Recognition of a bacterial NADH:ubiquinone oxidoreductase subunit by an antibody Fv

A leucine sits between a glutamate and an aspartate on a loop of the target, an NADH:ubiquinone oxidoreductase 30 kDa subunit domain-containing protein from the Terrabacteria group. It forms a nonpolar spot in a largely charged site, where the antibody's heavy chain (HC) and light chain (LC) meet.

Target sequence: MVLSAPRPRADLAAIREQVASQLGNKAHVSTLHDMLVIDVDRDRLVEVATFLRDDPRTRCDLYSVNAGVDTGAELRSVTFVRGTATKIFAMLRTSCTELDPHIPSLVGVWEGANWCERETYDMFGIEFDGHPDLRRIFLEESFPGHPLRKSFLPPRSDARGG

Starting Fv: VH: QVQLVQSGAEVKKPGSSVKVSCKASGYTFSKYSIEWVRQAPGQGLEWMGIILLTNGKIDYNQRFKGRVTITADESTSTAYMELSSLRSEDTAVYYCARKGQGKPERTDLWGQGTLVTVSS VL: DIVMTQTPLSLSVTPGQPASISCRSSQSVLLFGGRTYLHWYLQKPGQSPQLLIYEGSNRASGVPDRFSGSGSGTDFTLKISRVEAEDVGVYYCMQEYKAPATFGQGTKLEIK

Predicted starting complex, target first:
Amino acid sequence: MVLSAPRPRADLAAIREQVASQLGNKAHVSTLHDMLVIDVDRDRLVEVATFLRDDPRTRCDLYSVNAGVDTGAELRSVTFVRGTATKIFAMLRTSCTELDPHIPSLVGVWEGANWCERETYDMFGIEFDGHPDLRRIFLEESFPGHPLRKSFLPPRSDARGG
Amino acid sequence: QVQLVQSGAEVKKPGSSVKVSCKASGYTFSKYSIEWVRQAPGQGLEWMGIILLTNGKIDYNQRFKGRVTITADESTSTAYMELSSLRSEDTAVYYCARKGQGKPERTDLWGQGTLVTVSS
Amino acid sequence: DIVMTQTPLSLSVTPGQPASISCRSSQSVLLFGGRTYLHWYLQKPGQSPQLLIYEGSNRASGVPDRFSGSGSGTDFTLKISRVEAEDVGVYYCMQEYKAPATFGQGTKLEIK
């Protein structure tokens, strides 16, 4: 029987400290299990993402996924990346609001962001500024709204007597 | 010059509708959002809704219970706000305001206001 | 809805003297990552509103440095270090953190 409990790499705390020192007040750096967690204002997102990609300690060259989150007050973009040589696993988080649902696209940092950002746009309505082709993937362009938002009300159904 | 010019004052009867226009000039219309705000005589400011011109998405203040319709025509750089089922308490000055894409500070451009008077 | 409460609702100031206006939100308007969605507007008599302060403390373009904004979370203050005659009007705080965007009741500033 194999135990699946995650075990942090021995140097993760030291790497967190070094990364936090380099980023300074541009981002908050913490850990969760075996991941670095980087929380950043959207105006610093591309700069911090570029750091994670290029810095020798992280060298996060592999884009895994972007996910949207609706917290009730905010729309959040969560990006997961890995360093193939460094073995770093990182979660990069930023937020916007429904009134100003804009986050810079990360396509210029990782080409793999393209499709995932379209999925998040389609489901949550986060506009990824600078994305080369930001349009819906799963839903028709005429579909009213973004179904994974907490504020979403589905279109009137024929079950409502109409 | 950079400006928002609104349609002229209107006098309306209860139960009717009003459509206020807001024509933008001097900047790229589709890169900004347009908010609508009203002010009853002697009263404060009340937010009505916003259209995000980058993708056409609209958000309304539910206080108006579906009586407000916000639209835009990018070919004429004009935003519209229509308020239906007018009541006397809808008498107000209606403003449009430009909101910057990705930056809240871009509500620094306001139309001149449109007085809508609702009386029988 | 986020309720914005301004105090005082009216303020009468001798020219050259300071003025201070408070704004309290019913919940935090601080976005994850540190951005504050709280703005200050001035509506001079007979005019449209104009932006003074955005994101709590940043002066809008062309706004004199005698205007300053401070605070975070739920408590915000607009200060005018030396009131001038052209500062007369109604001051509003506004949040756009969560829909619907909401304004405070307004603070009328007069010269005495």

All structures are computed, as is every judgment that an edit strengthens, weakens or preserves binding; nothing is measured. Numbering runs sequentially along each chain, and residues without HC or LC belong to the target. Each variant is built on the template, the best design up to that point.

The LC Tyr37→Glu variant is set against the starting Fv, and its predicted binding is superior. In CDR-L1, the tyrosine hydrogen-bonds to Arg42 and Asp100 and rests against Thr97. Glutamate keeps only the Thr97 contact, and LC Leu31 now reaches that threonine too. A negative charge may suit the neighborhood of Arg42, but no salt bridge appears, so the contacts leave the gain largely unexplained. This variant becomes the template.

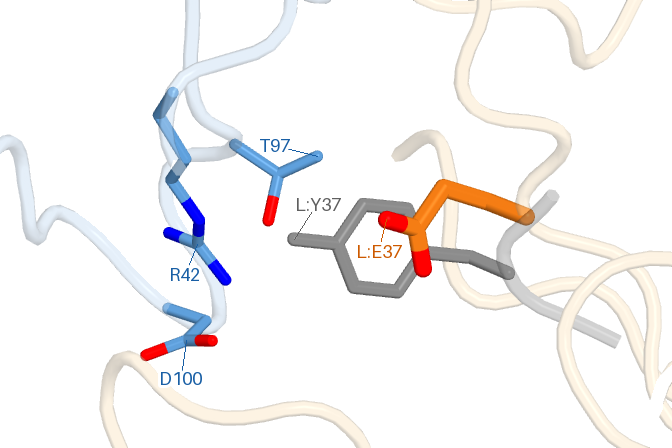
LC Tyr37→Glu, with the old side chain in gray, the new one in orange, and target Arg42, Thr97 and Asp100 in blue. Dashes in these pictures mark polar contacts in a single prediction; only those that persist from model to model count as bonds in the text.

In the presence of HC Glu105→Pro/LC Gly33→Thr, modelled binding appears enhanced. The CDR-L1 glycine only grazes Val40 and Asp41, whereas threonine has a side chain to lay against both. Nearby, LC Leu31 leaves Cys96 and Thr97, and LC Phe32 loses a backbone hydrogen bond to Ser95. HC position 105, in CDR-H3, has no lasting contact before or after. The new packing is a plausible cause, though proline could also help by stiffening its loop. Both edits are carried forward.

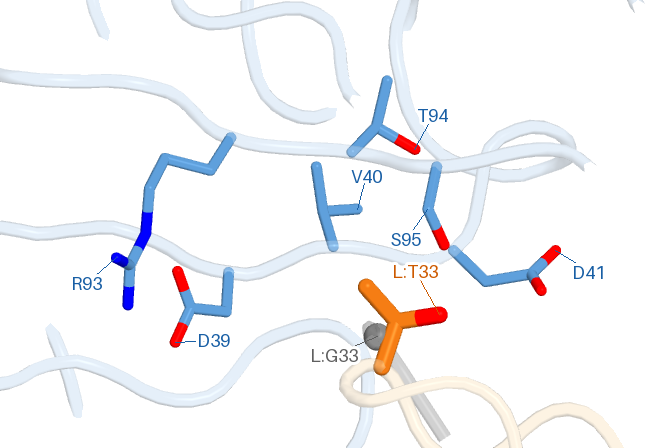
LC Gly33→Thr, shown with target Val40, Asp41 and Ser95.

With HC Gly102→Glu/LC Phe32→Leu, the modelled complex seems far more loosely bound. The CDR-L1 phenylalanine spreads across the target's strands, touching Asp39, Arg76, Arg93, Thr94 and Ser95; the smaller leucine misses the last two. In CDR-H3, glutamate forfeits the glycine's backbone hydrogen bond to Asp100 and finds no partner. LC Tyr97 also parts from Glu74, and new contacts with Asp43, Leu99 and Asp100 evidently do not compensate. Either edit could be responsible, and neither is kept.

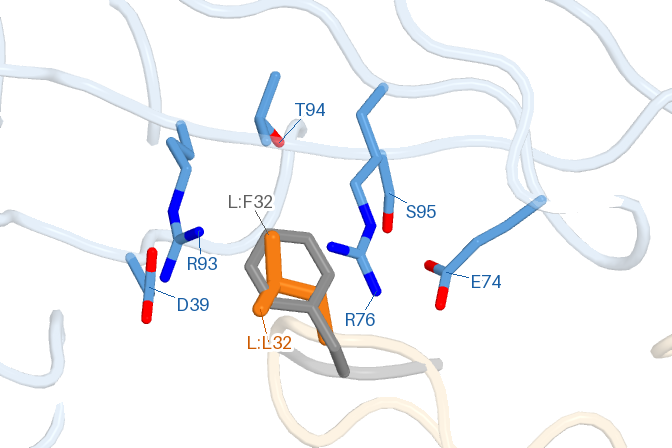
LC Phe32→Leu, shown with target Asp39, Arg76, Arg93, Thr94 and Ser95.

The model suggests that LC Phe32→Tyr leaves affinity far lower than before. Tyrosine retains the backbone hydrogen bond to Glu74 and still meets Arg76, Arg93 and Ser95, but loses Asp39 and Thr94. LC Thr33 gains a hydrogen bond to Ser95. Since the edit adds only a hydroxyl, the ring's seat probably has little room for an extra polar group. The template keeps phenylalanine.

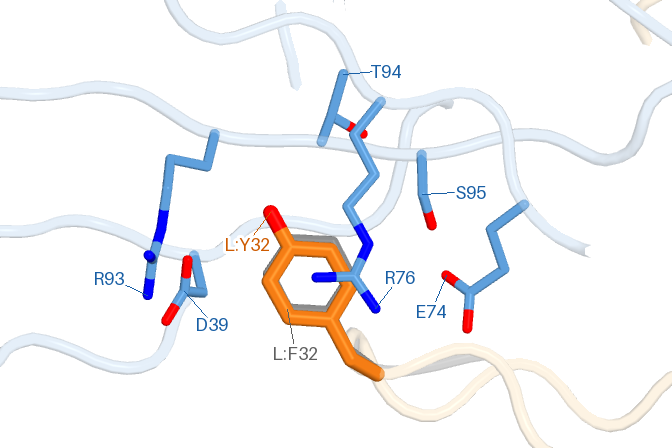
LC Phe32→Tyr, shown with target Asp39, Glu74, Arg76, Arg93, Thr94 and Ser95.

The HC Lys57→Arg/LC Ala101→Val variant is compared with the template, and its predicted binding is indistinguishable. The CDR-H2 lysine forms a salt bridge with Glu98 while lying against the like-charged Arg149. Arginine gives up the bridge and the packing but stays near that positive charge. In CDR-L3, alanine and valine both merely brush Leu99. Neither edit is adopted.

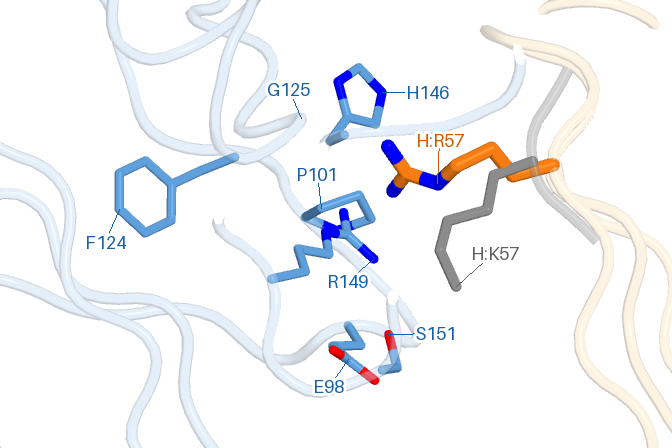
HC Lys57→Arg, shown with target Glu98, His146 and Arg149.

In the presence of HC Lys99→Leu/LC Leu31→Tyr, computed binding appears greatly diminished. The CDR-L1 tyrosine keeps the leucine's contact with Glu74 and adds Cys96 and Thr97. At the base of CDR-H3, either side chain only skims target Leu99 and Asp100. Other heavy-chain contacts shift, however: HC Gln101 leaves His102, HC Thr54 moves its hydrogen bond from Glu127 to His102, and HC Lys103 approaches the like-charged Arg42. This disturbance may outweigh the added packing, but it cannot be assigned to one edit. Both are dropped.

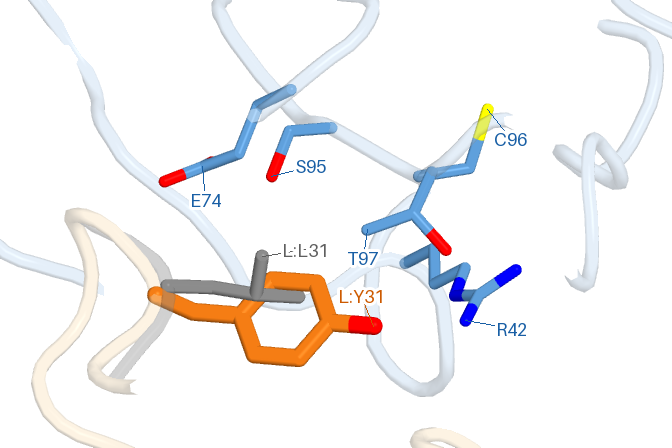
LC Leu31→Tyr, shown with target Glu74, Cys96 and Thr97.

With HC Gly102→Trp/LC Tyr97→Met, the predicted complex seems about as tightly bound. Tryptophan exchanges the backbone hydrogen bond to Asp100 for a hydrogen bond to Asp129 and broad contact with Arg42, Asp43, His102 and Pro104, while HC Gln101 loses His102. In CDR-L3, methionine still touches Ala73 but lacks the tyrosine's packing and hydrogen bond with Glu74. Gains and losses may cancel, and the template stands.

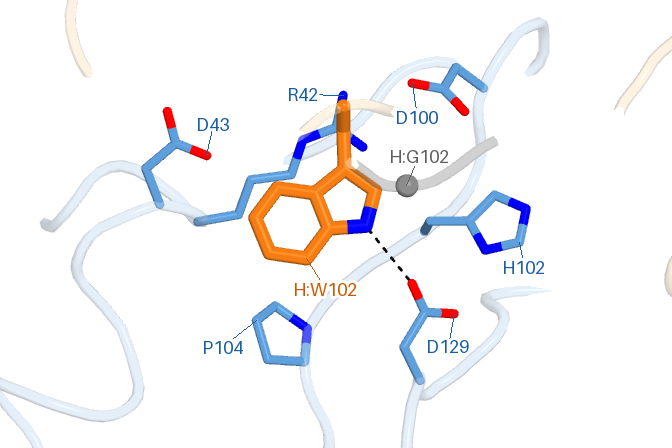
HC Gly102→Trp, shown with target Arg42, Asp43, Asp100, His102, Pro104 and Asp129.

The model suggests that HC Lys57→Arg/HC Pro104→Thr leaves affinity about where it was. Arginine again lacks the bridge to Glu98, though here it rests against Arg149. The CDR-H3 proline scarcely reaches Asp43, and threonine makes no lasting contact, so little seems to be at stake there. The edits are set aside.

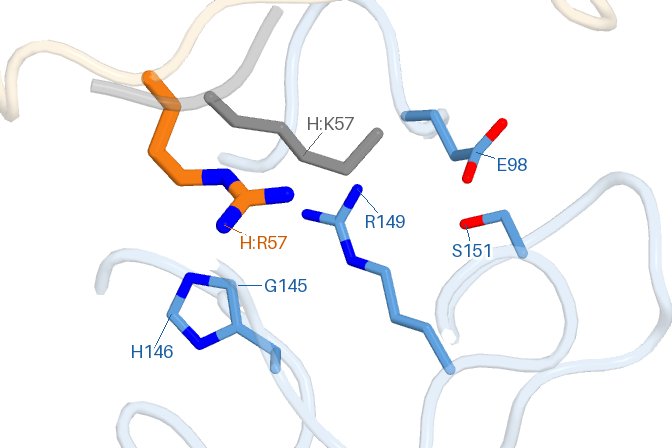
HC Lys57→Arg, shown with target Glu98, Arg149 and Ser151.

Set against the template, the HC Asp59→Thr/LC Thr33→Val variant is indistinguishable in predicted binding. The CDR-H2 edit removes a negative charge near Glu98, leaving faint contact with Glu98 and Leu99. Valine, similar to threonine in shape, covers the same Val40 and Asp41, which suggests that shape matters more here than the hydroxyl. LC Tyr97 loses its hydrogen bond to Glu74, perhaps offsetting any relief of repulsion. The template is unchanged.

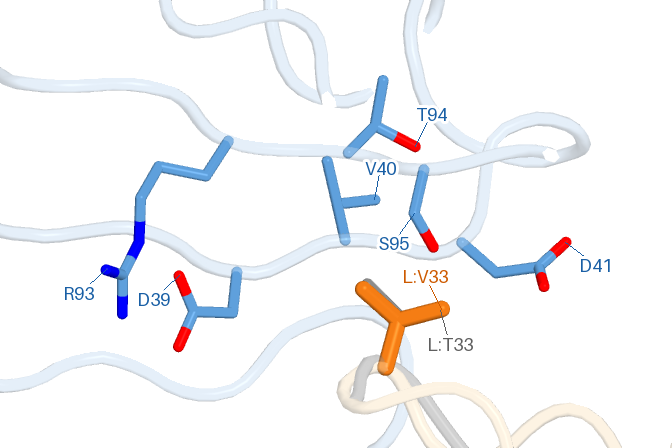
LC Thr33→Val, shown with target Val40 and Asp41.

In the presence of HC Asp59→Ser/LC Arg35→Tyr, modelled binding appears sharply diminished. Although close to Arg42, the CDR-L1 arginine forms salt bridges with Asp41 and Asp43. Neutral tyrosine only leans on Asp41. The serine has no stable contact, and HC Lys103 moves against Arg42 and Asp43. The lost bridges are the likelier cause, since the preceding variant tolerates removal of HC Asp59, but the edits are not separated. Neither is retained.

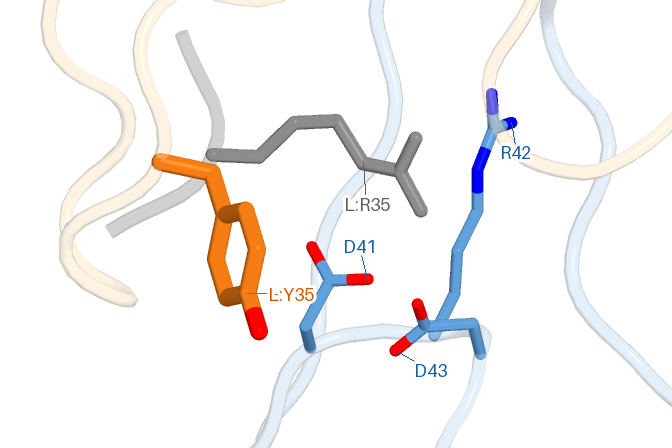
LC Arg35→Tyr, shown with target Asp41, Arg42 and Asp43.

With HC Lys57→Arg alone, the computed complex seems about as tightly bound as the template. The side chain leaves Glu98 and Arg149 and only grazes Gly145 and His146. As all three variants with this arginine lose the salt bridge without evident cost, the bridge probably contributes little overall. Lysine stays.

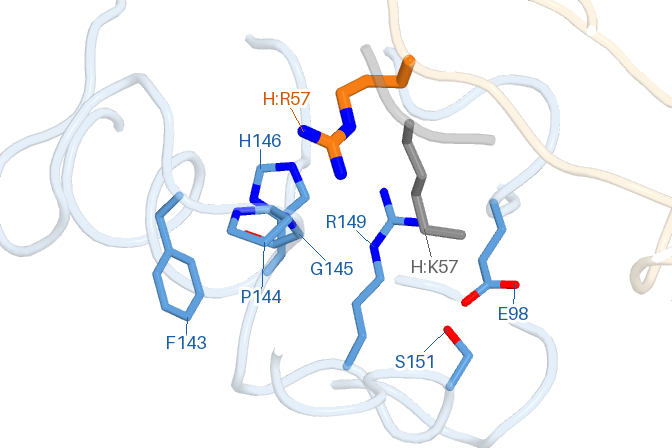
HC Lys57→Arg, shown with target Glu98, Gly145, His146 and Arg149.

The model suggests that LC Ala101→Val alone leaves affinity essentially unchanged. Valine remains at the fringe of Leu99, as alanine does, while neighboring LC Ala99 loses its contact with that leucine. The extra bulk apparently adds no useful packing, and the edit is not kept.

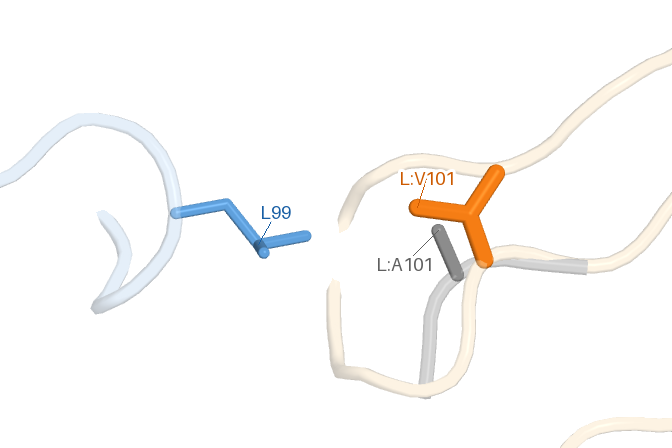
LC Ala101→Val, shown with target Leu99.

The LC Arg35→Tyr/LC Ala99→Tyr variant is weighed against the template, and its predicted binding is far inferior. The Fv cannot be placed reliably on the target, so its new contacts are unknown. One edit removes the charge that pairs with Asp41 and Asp43, and the other puts a large ring where a CDR-L3 methyl group meets Leu99. Lost attraction and crowding may both contribute. The variant is discarded.

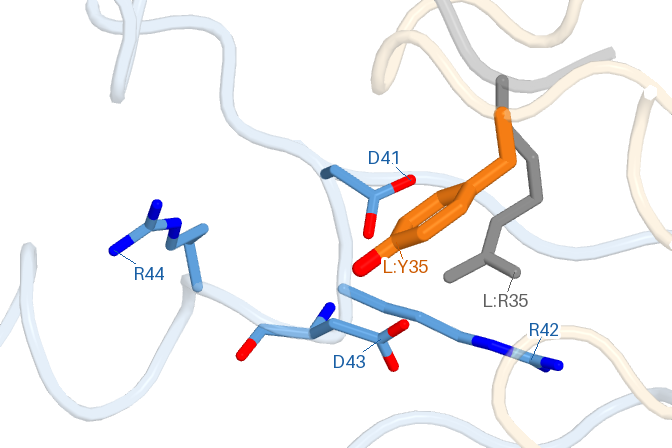
LC Arg35→Tyr, with the variant laid onto the template's pose, beside target Asp41, Arg42 and Asp43.

In the presence of HC Lys99→Asn/HC Gly102→Tyr, predicted binding appears diminished. Like tryptophan, tyrosine lies against Arg42, Asp43, His102 and Pro104 and gives up the backbone bond to Asp100, but it gains no bond to Asp129. Asparagine loses the lysine's slight contacts, and HC Thr54 loses its hydrogen bond to Glu127. That bond also breaks in the other variant replacing HC Lys99, so the lysine may support the interface indirectly, although no variant isolates it. Neither edit is kept.

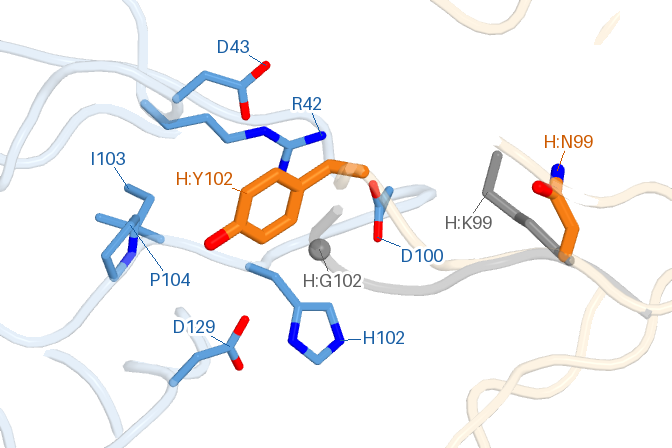
HC Lys99→Asn/HC Gly102→Tyr, with the template laid onto the variant's pose, beside target Arg42, Asp43, Asp100, His102, Pro104 and Asp129.

The best design overall is therefore the template carrying HC Glu105→Pro/LC Gly33→Thr/LC Tyr37→Glu. Its interface is modelled with confidence, and it is predicted to bind far better than the starting Fv.

Final Fv: VH: QVQLVQSGAEVKKPGSSVKVSCKASGYTFSKYSIEWVRQAPGQGLEWMGIILLTNGKIDYNQRFKGRVTITADESTSTAYMELSSLRSEDTAVYYCARKGQGKPPRTDLWGQGTLVTVSS VL: DIVMTQTPLSLSVTPGQPASISCRSSQSVLLFTGRTELHWYLQKPGQSPQLLIYEGSNRASGVPDRFSGSGSGTDFTLKISRVEAEDVGVYYCMQEYKAPATFGQGTKLEIK

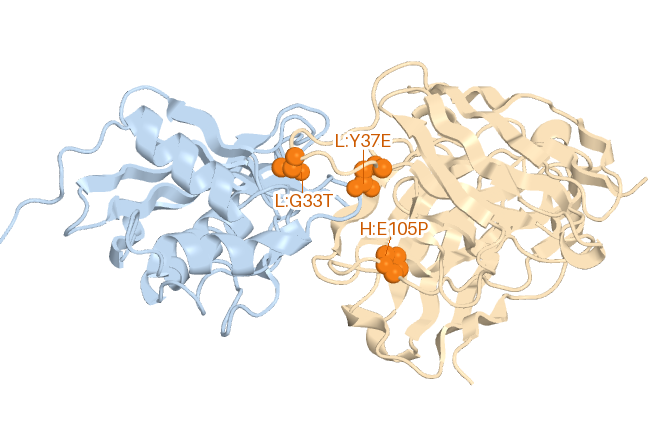
The whole final complex, with the target in pale blue, the Fv in pale orange, and the side chains that differ from the start as orange spheres.

For this target, the predictions favor a CDR-L1 with phenylalanine at LC 32 lying across the strands and arginine at LC 35 pairing with Asp41 and Asp43. They also favor a small branched side chain at LC 33, and glutamate over tyrosine at LC 37. In the best design, HC Trp47 and the small LC Ala99 flank Leu99, while hydrogen bonds join LC Tyr97 to Glu74, CDR-H3 to Asp100 and His102, and CDR-H2 to Glu127. Conservative edits at HC 57 and LC 101 make little predicted difference. The clearest thing to avoid is tyrosine at LC 32. On the weaker evidence of paired edits, the predictions also disfavor shrinking that ring to leucine, removing the charge at LC 35, and replacing HC Lys99.